Side-chain changes in a minibinder modelled against UPF0125 protein CGU29_11225

The target was UPF0125 protein CGU29_11225 from Pseudomonadota, or possibly one domain of it.

Target sequence: MKIEVIYAGRQRQAIVAVNVEDDASIEAAIRKSGILQQFPEIDLASQKVGIFGKPKPLDTLLKAGDRIEIYRPAMAGARKRSGGDEADSE

Starting binder sequence: QEVDIDYDKMMEALEKSGAFEGESKADDKKNFKKAVKVVAKFGGVSESAVERMAFRNFKNSKTNDRQAMAIFLNYIKNADEEEMKDFIRQVKNQ

Backbone model:
């Protein structure tokens, strides 16, 4: 099945199509796409991913026509609005 | 060349427009147009100028029109205030 993988970094962006096995995971598709080699700054251990705007675990199984989105890293030690008191509202 | 936008209200309007609620690649064109309309409104620029800049920035020899729209949508969804101001500045200066 054909999957798209997108990364919109601050300075460079790309979308890559990849063919994967049925029931391939998000991580498997990302690694097969070559996008990690194209963007060495991507670190899947720390960066969130998603499908059509919805965050998903890396082991999520894909459907045909899905687009995987790799999100930019969170700032070190921050969850955007660190402070603890807004964790549930954010 | 200062851009003055209400970033928080702009992002709220983008979400309310449904531009980020696509469920398939088939939604890319309609959602692109929704996002273009909101960006144009808050940036004080024409929709066609926003579209031209989106394609200038995100279409190349390796992407088709739909893929450029997808990159634009993803970029705008995750843009911080300075990135959004920079995009609108580019639109005004093209």
């Amino acid at each position: 099945m054909k999957i798209e993988v997108i990364y919109a970094g601050r300075q460079r962006q790309a979308i890559v199509a990849v063919n994967v096995e049925d029931d391939a995971s998000i991580e498997a598709a990302i690694r097969k796409s070559g996008i990690l080699q194209q963007f060495p700054e991507i670190d899947l251990a720390s960066q969130k991913v998603g499908i059509f705007g919805k965050p998903k675990p890396l082991d999520t199984l894909l459907k045909a026509g899905d687009r995987i989105e790799i999100y930019r890293p969170a700032m070190a030690g921050a969850r955007k609005r660190s402070g603890g008191d807004e964790a549930d509202s954010e | 060349q200062e851009v003055d936008i209400d970033y928080d209200k702009m992002m709220e309007a983008l979400e309310k427009s449904g531009a980020f609620e696509g469920e398939s690649k088939a939604d890319d064109k309609k959602n692109f147009k929704k996002a273009v309309k909101v960006v144009a409104k808050f940036g004080g620029v024409s929709e066609s100028a926003v579209e031209r800049m989106a394609f200038r920035n995100f279409k190349n020899s390796k992407t088709n029109d739909r893929q450029a729209m997808a990159i634009f949508l993803n970029y705008i969804k995750n843009a911080d205030e300075e990135e959004m101001k920079d995009f609108i500045r580019q639109v005004k200066n093209q």

All structures and all effects on binding described here were computed predictions, not measurements.

The first trial put serine in place of the binder's Asn78, in helix 4, and was favored by the calculation. Both residues formed a backbone hydrogen bond to target Arg72, but serine also packed against it, suggesting that a smaller side chain fitted this loop more closely. Binder Ile71 lost contact with target Ile6. This design became the parent, the best so far and the basis for the next change.

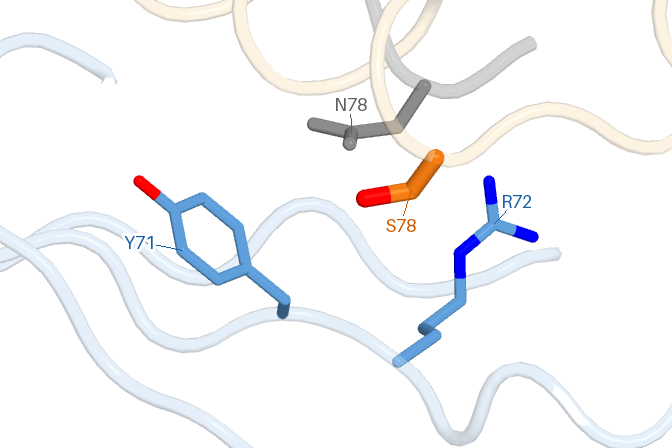
Serine in place of binder Asn78 near target Tyr71 and Arg72, with the old side chain gray, the new one orange and target residues blue. The close-ups each come from a single predicted structure, whose polar contacts are dashed; the text follows the consensus of the predictions, so the two can differ.

Tyrosine in place of Glu23, in a binder loop, outperformed the parent in silico and was carried forward. Glutamate had only grazed target Phe52, and tyrosine grazed both Phe52 and Lys54. An aromatic ring could suit these neighbors, but such faint contacts did not explain the gain.

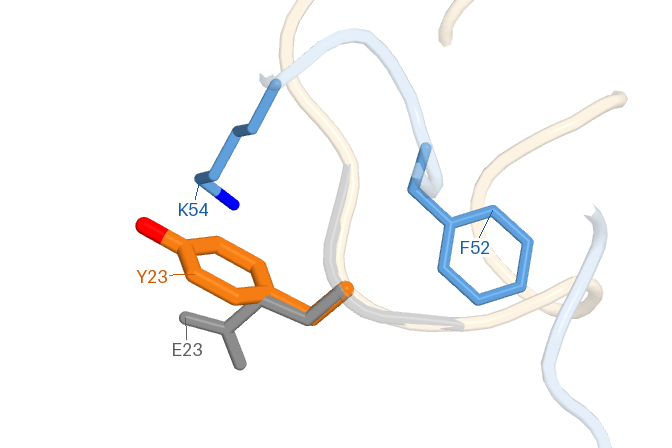
Tyrosine in place of binder Glu23, with target Phe52 and Lys54.

With leucine in place of Ile71, in helix 4, the modelled interaction got weaker, and the change was dropped. In this parent, isoleucine lay against target Ile6, Gln13 and Ile15, whereas leucine reached only Gln13. New contacts from binder Asn57 and Tyr75 did not compensate. Since the two side chains are isomers, shape probably determined how well they covered this hydrophobic strand surface.

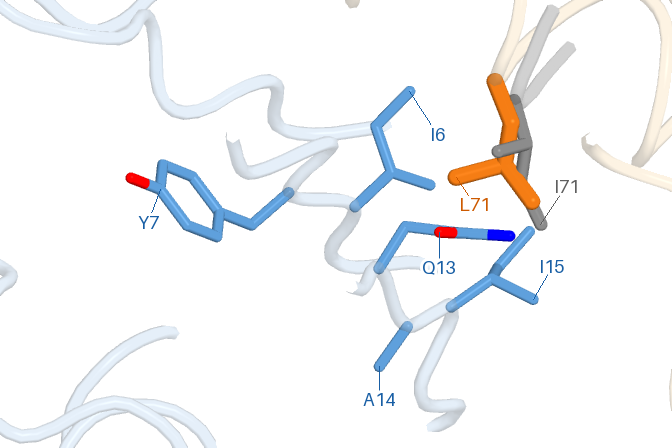
Leucine in place of binder Ile71, with target Ile6, Gln13 and Ile15.

Lysine in place of Ile71 was predicted to destabilize the complex greatly and was not kept. It preserved the contacts with target Ile6, Gln13 and Ile15 and added Ala14. The likely cost was placing a flexible, charged side chain on a nonpolar patch without a partner for its charge.

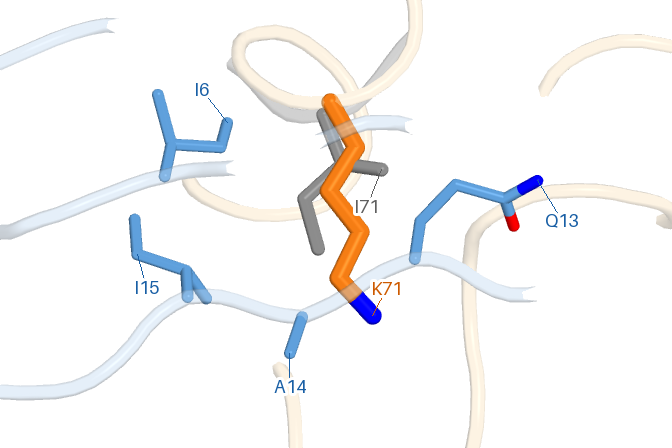
Lysine in place of binder Ile71, with target Ile6, Gln13, Ala14 and Ile15.

Serine in place of Asn74, also in helix 4, underperformed in silico, so the parent stood. Asparagine had packed against target Ile6, while serine merely brushed Ile6, Ala8, Glu69 and Tyr71. The shorter side chain appeared to leave the space between these residues underfilled.

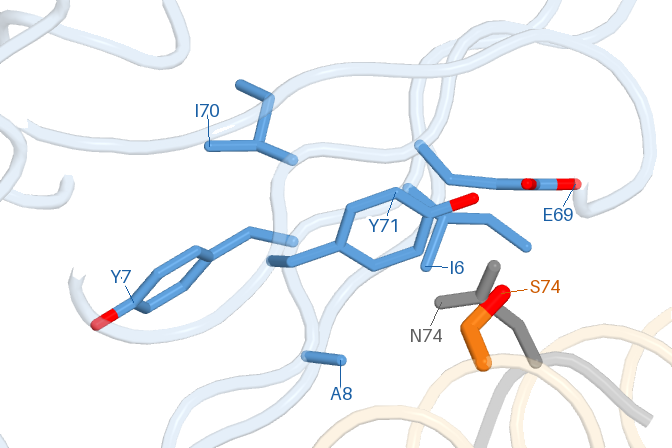
Serine in place of binder Asn74, with target Ile6, Ala8, Glu69 and Tyr71.

Isoleucine in place of Gln67, in the same helix, was strongly disfavored by the calculation and discarded. Glutamine had hydrogen-bonded to target Glu4 while resting on Ile15. Isoleucine kept the Ile15 contact but had no polar group for Glu4, and binder Ile71 lost its own contact with Ile15. Both losses may have contributed.

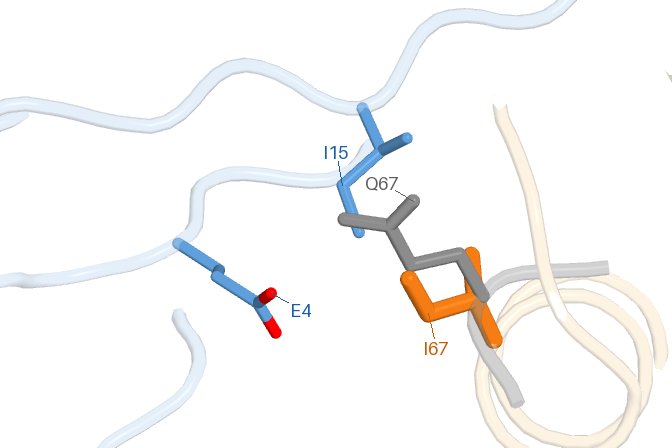
Isoleucine in place of binder Gln67, with target Glu4 and Ile15.

Glutamate in place of Arg66, in helix 4, weakened the modelled interaction and was rejected. Arginine had formed a salt bridge with target Glu4, although it lay near the positively charged target Arg67. Glutamate made no stable contact with either. The bridge was apparently worth more than relief from the neighboring like charge.

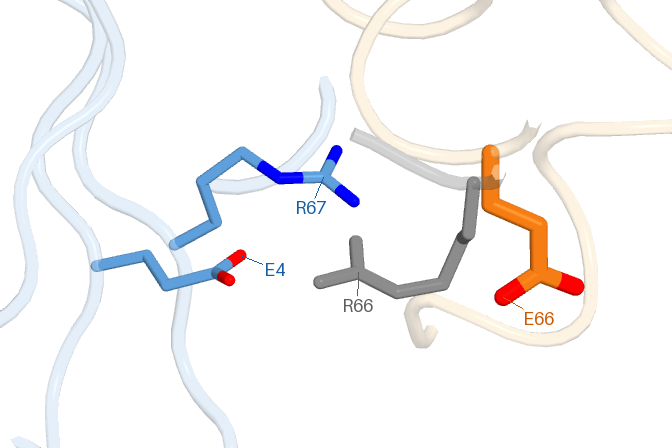
Glutamate in place of binder Arg66, with target Glu4 and Arg67.

Tyrosine in place of Phe58, in helix 3, left the modelled interaction essentially unchanged, and phenylalanine was retained. Either ring lay against target Gln13, and the added hydroxyl found no hydrogen-bonding partner on the target.

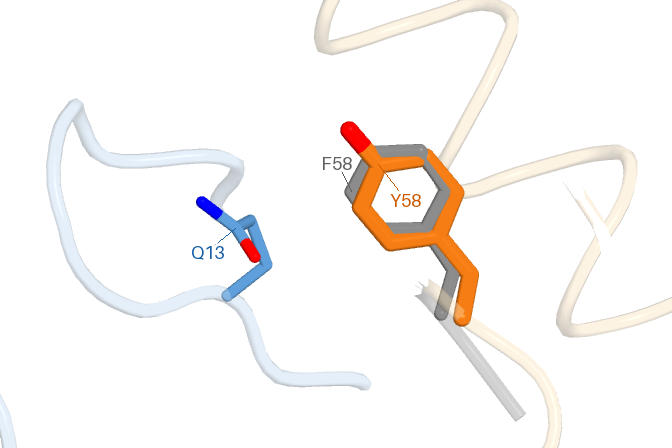
Tyrosine in place of binder Phe58, with target Gln13.

Leucine in place of Asn74 was predicted to stabilize the complex greatly, and this design became the parent. Where asparagine had packed only against target Ile6, leucine engaged Ile6, Tyr7, Ala8 and Tyr71. A nonpolar side chain of similar size probably filled this largely hydrophobic site without the cost of burying an amide. Binder Lys25 lost contact with target Glu4.

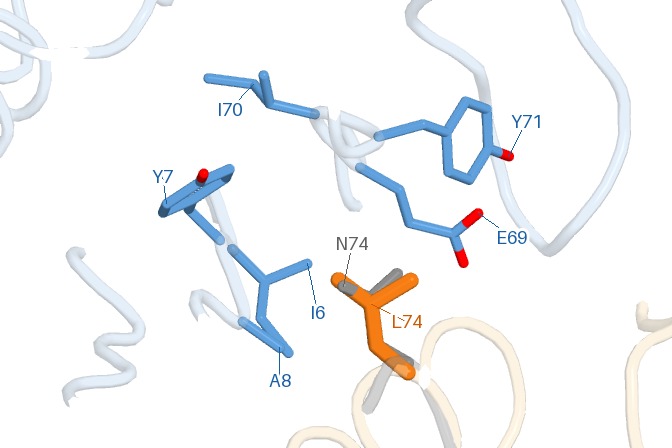
Leucine in place of binder Asn74, with target Ile6, Tyr7, Ala8 and Tyr71.

Valine in place of Ser24, in a binder loop, was disfavored by the calculation and set aside. Both residues made only glancing contact with target Phe52. Binder Tyr23 gained packing against target Lys54, and binder Lys25 gained a salt bridge with target Glu4, so the contacts did not account for the decline.

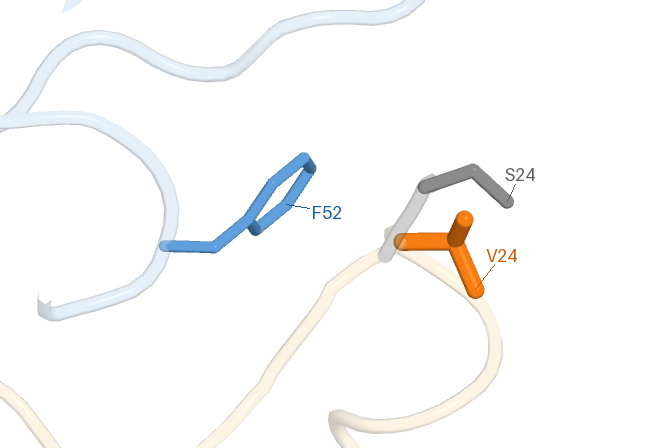
Valine in place of binder Ser24, with target Phe52.

Asparagine in place of Glu83, in helix 5, was predicted to destabilize the complex and was not adopted. Glutamate had formed salt bridges with target Arg10 and Arg72. Asparagine still lay against Arg10 and hydrogen-bonded to Arg72, but a neutral amide seemed a poor substitute for a negative charge between these loop arginines.

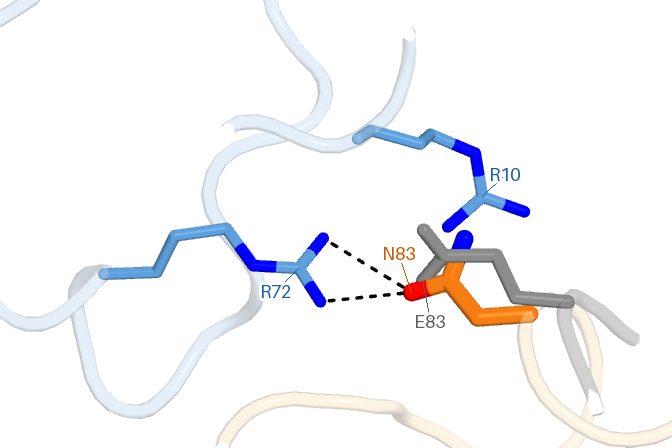
Asparagine in place of binder Glu83, with target Arg10 and Arg72.

Leucine in place of Lys25, in helix 2, performed about as well as the parent in silico and did not replace it. Lysine had rested on target Phe52 and Gly65, and leucine rested on Glu4, Phe52 and Arg67. The positive charge thus appeared dispensable.

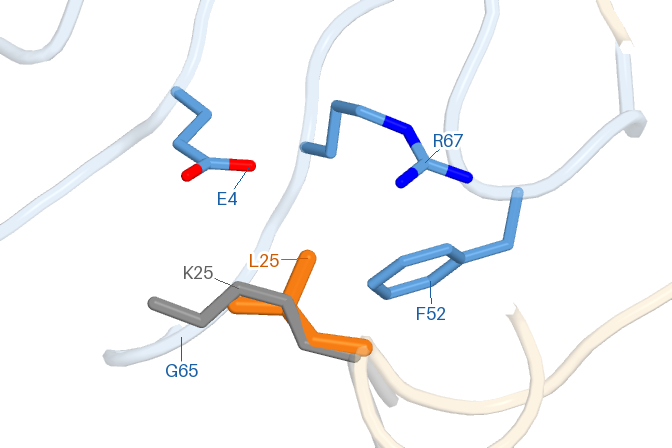
Leucine in place of binder Lys25, with target Glu4, Phe52, Gly65 and Arg67.

With glutamate in place of Asp28, in helix 2, the modelled interaction got much weaker, and aspartate stayed. Both acids formed a salt bridge with target Arg67. However, binder Arg66 lost its bridge to target Glu4, and binder Lys25 left target Gly65. The extra methylene may have disturbed a closely spaced network of charges, making this chemically conservative change costly.

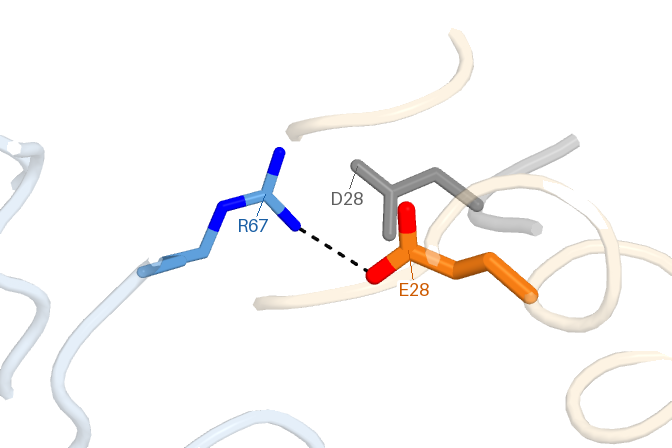
Glutamate in place of binder Asp28, with target Arg67.

Arginine in place of Lys77, in helix 4, was neither favored nor disfavored by the calculation, and the parent was kept. Lysine had scarcely reached target Gly53 and Tyr71. Arginine packed against both and hydrogen-bonded to the Gly53 backbone. The binder also shifted on the target, which may have offset the added contacts.

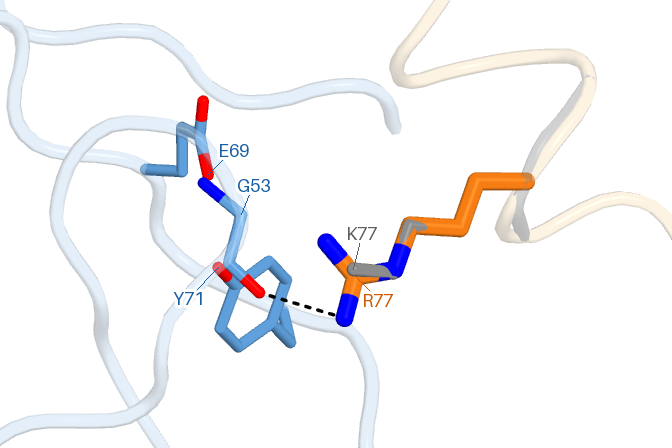
Arginine in place of binder Lys77, with target Gly53 and Tyr71.

Tyrosine in place of Ser78 underperformed in silico and was dropped. The backbone hydrogen bond to target Arg72 survived, but packing moved from Arg72 to target Tyr71. Together with the earlier result for asparagine, this suggested that a small residue sat best against Arg72.

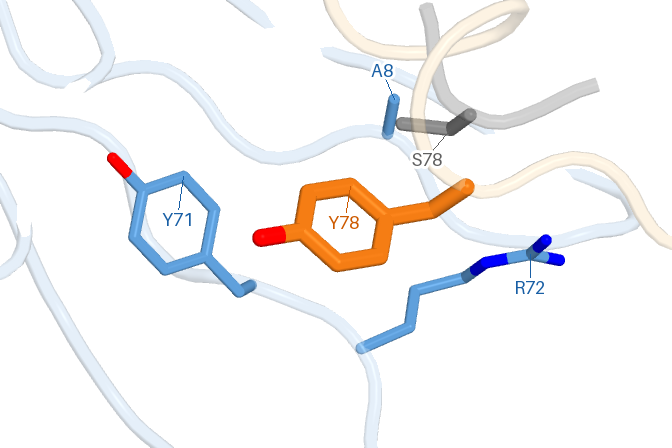
Tyrosine in place of binder Ser78, with target Tyr71 and Arg72.

Arginine in place of Lys25 made no appreciable difference to the modelled interaction and was not carried forward. It kept the contacts with target Phe52 and Gly65, added a salt bridge to Glu4, and hydrogen-bonded to the backbones of Lys2 and Gly65. As with leucine, the position appeared tolerant, perhaps because the new polar bonds largely replaced bonds to water.

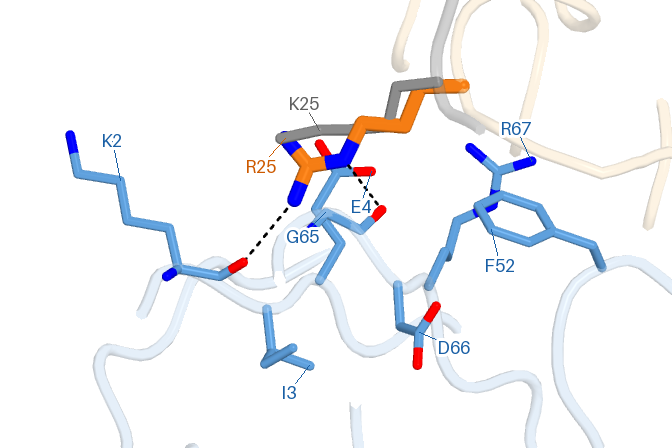
Arginine in place of binder Lys25, with target Lys2, Glu4, Phe52 and Gly65.

Isoleucine in place of Glu83 was disfavored by the calculation, leaving the parent as it was. It still packed against target Arg10 but could form no salt bridge with Arg10 or Arg72. Polar and nonpolar neutral replacements had now both fallen short, pointing to the charge as the useful feature.

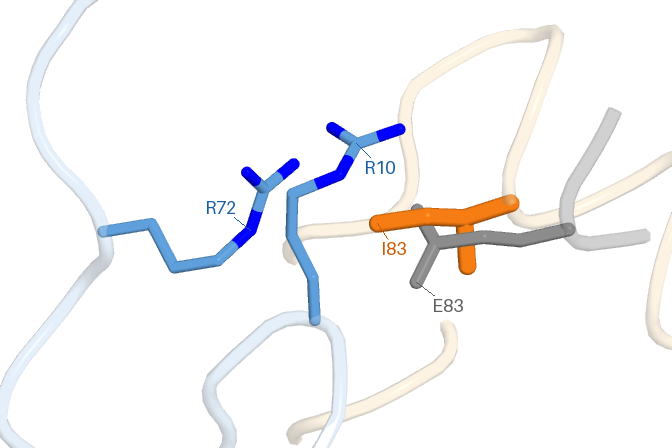
Isoleucine in place of binder Glu83, with target Arg10 and Arg72.

Isoleucine in place of Leu74 underperformed by a wide margin in silico and was rejected. It kept contact with target Ile6 and Ala8 and picked up Glu69, but lost Tyr7 and Tyr71. Binder Ile71 also came away from target Ile6. Branching next to the backbone probably prevented isoleucine from filling the site as leucine had, so hydrophobicity alone seemed insufficient.

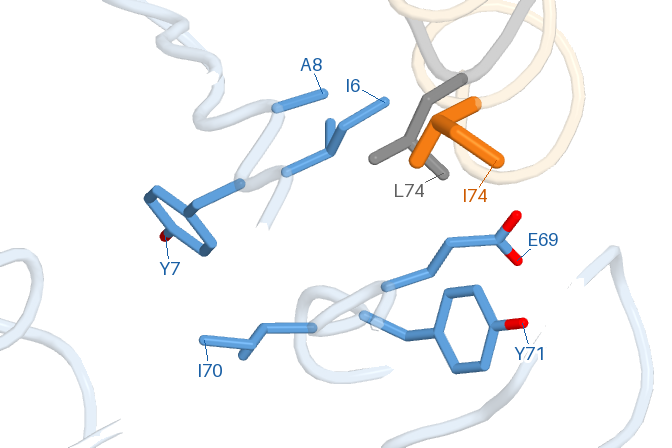
Isoleucine in place of binder Leu74, with target Ile6, Tyr7, Ala8, Glu69 and Tyr71.

Tyrosine in place of Gln67 was predicted to destabilize the complex and was not kept. Like glutamine, it hydrogen-bonded to target Glu4 and lay against Ile15, and it also packed against Glu4. Binder Ala70, however, lost contact with target Arg67. The hydrogen bond was evidently not the whole requirement, and the bulky ring may have hindered the seating of helix 4.

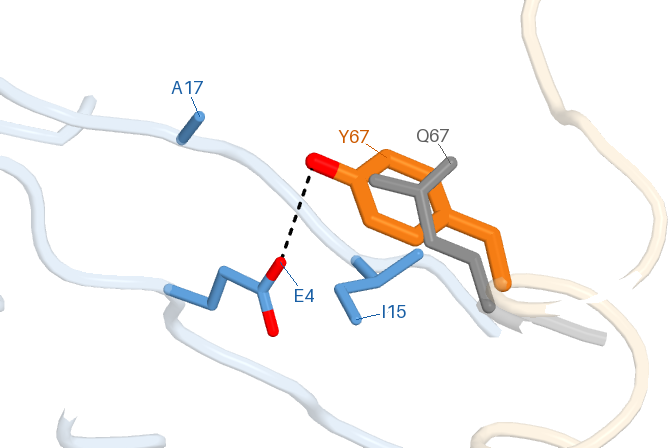
Tyrosine in place of binder Gln67, with target Glu4 and Ile15.

The best design overall carried serine in place of Asn78, tyrosine in place of Glu23 and leucine in place of Asn74. It far outperformed the starting design in silico, and its interface was predicted with confidence.

Final binder sequence: QEVDIDYDKMMEALEKSGAFEGYSKADDKKNFKKAVKVVAKFGGVSESAVERMAFRNFKNSKTNDRQAMAIFLLYIKSADEEEMKDFIRQVKNQ

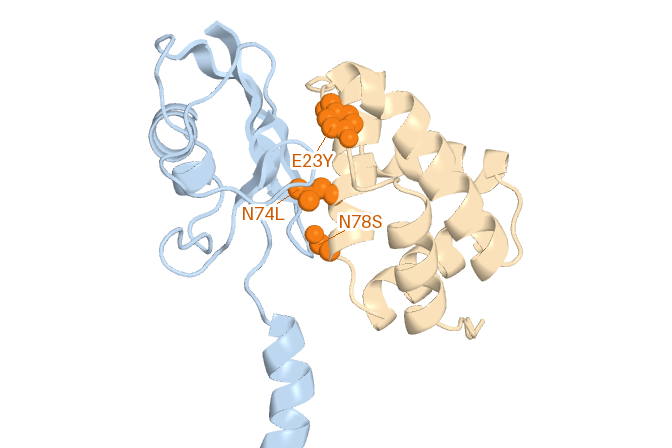
The whole final complex, with the target pale blue, the binder pale orange and the side chains that differ from the start as orange spheres.

The predictions favored a binder whose helix 4 laid closely fitting nonpolar side chains on the target's strands. Leucine was preferred at binder position 74, against target Ile6, Tyr7, Ala8 and Tyr71, and isoleucine at position 71, against target Ile6, Gln13 and Ile15. Beside this core, the calculation favored glutamine at binder position 67, bonding to target Glu4 while covering Ile15, and a small serine at position 78 against target Arg72.

Around these residues, the predictions favored complementary charges: binder Asp28 with target Arg67, binder Arg66 with target Glu4, and binder Glu83 with target Arg10 and Arg72. Binder Asp80 also paired with target Arg10 but was never varied. Tyrosine was preferred at binder position 23 and serine at 24, for reasons the contacts left open, while positions 25, 58 and 77 tolerated the replacements tried.

By these predictions, the changes to avoid in the binder were exchanging leucine and isoleucine at 71 or 74, placing a charge at 71 or a small polar residue at 74, and putting a nonpolar or bulky residue at 67 or a large ring at 78. Lengthening the acid at 28, reversing the charge at 66 and removing it at 83 were also disfavored. Shape and charge placement were better guides to the modelled interaction than added contacts alone.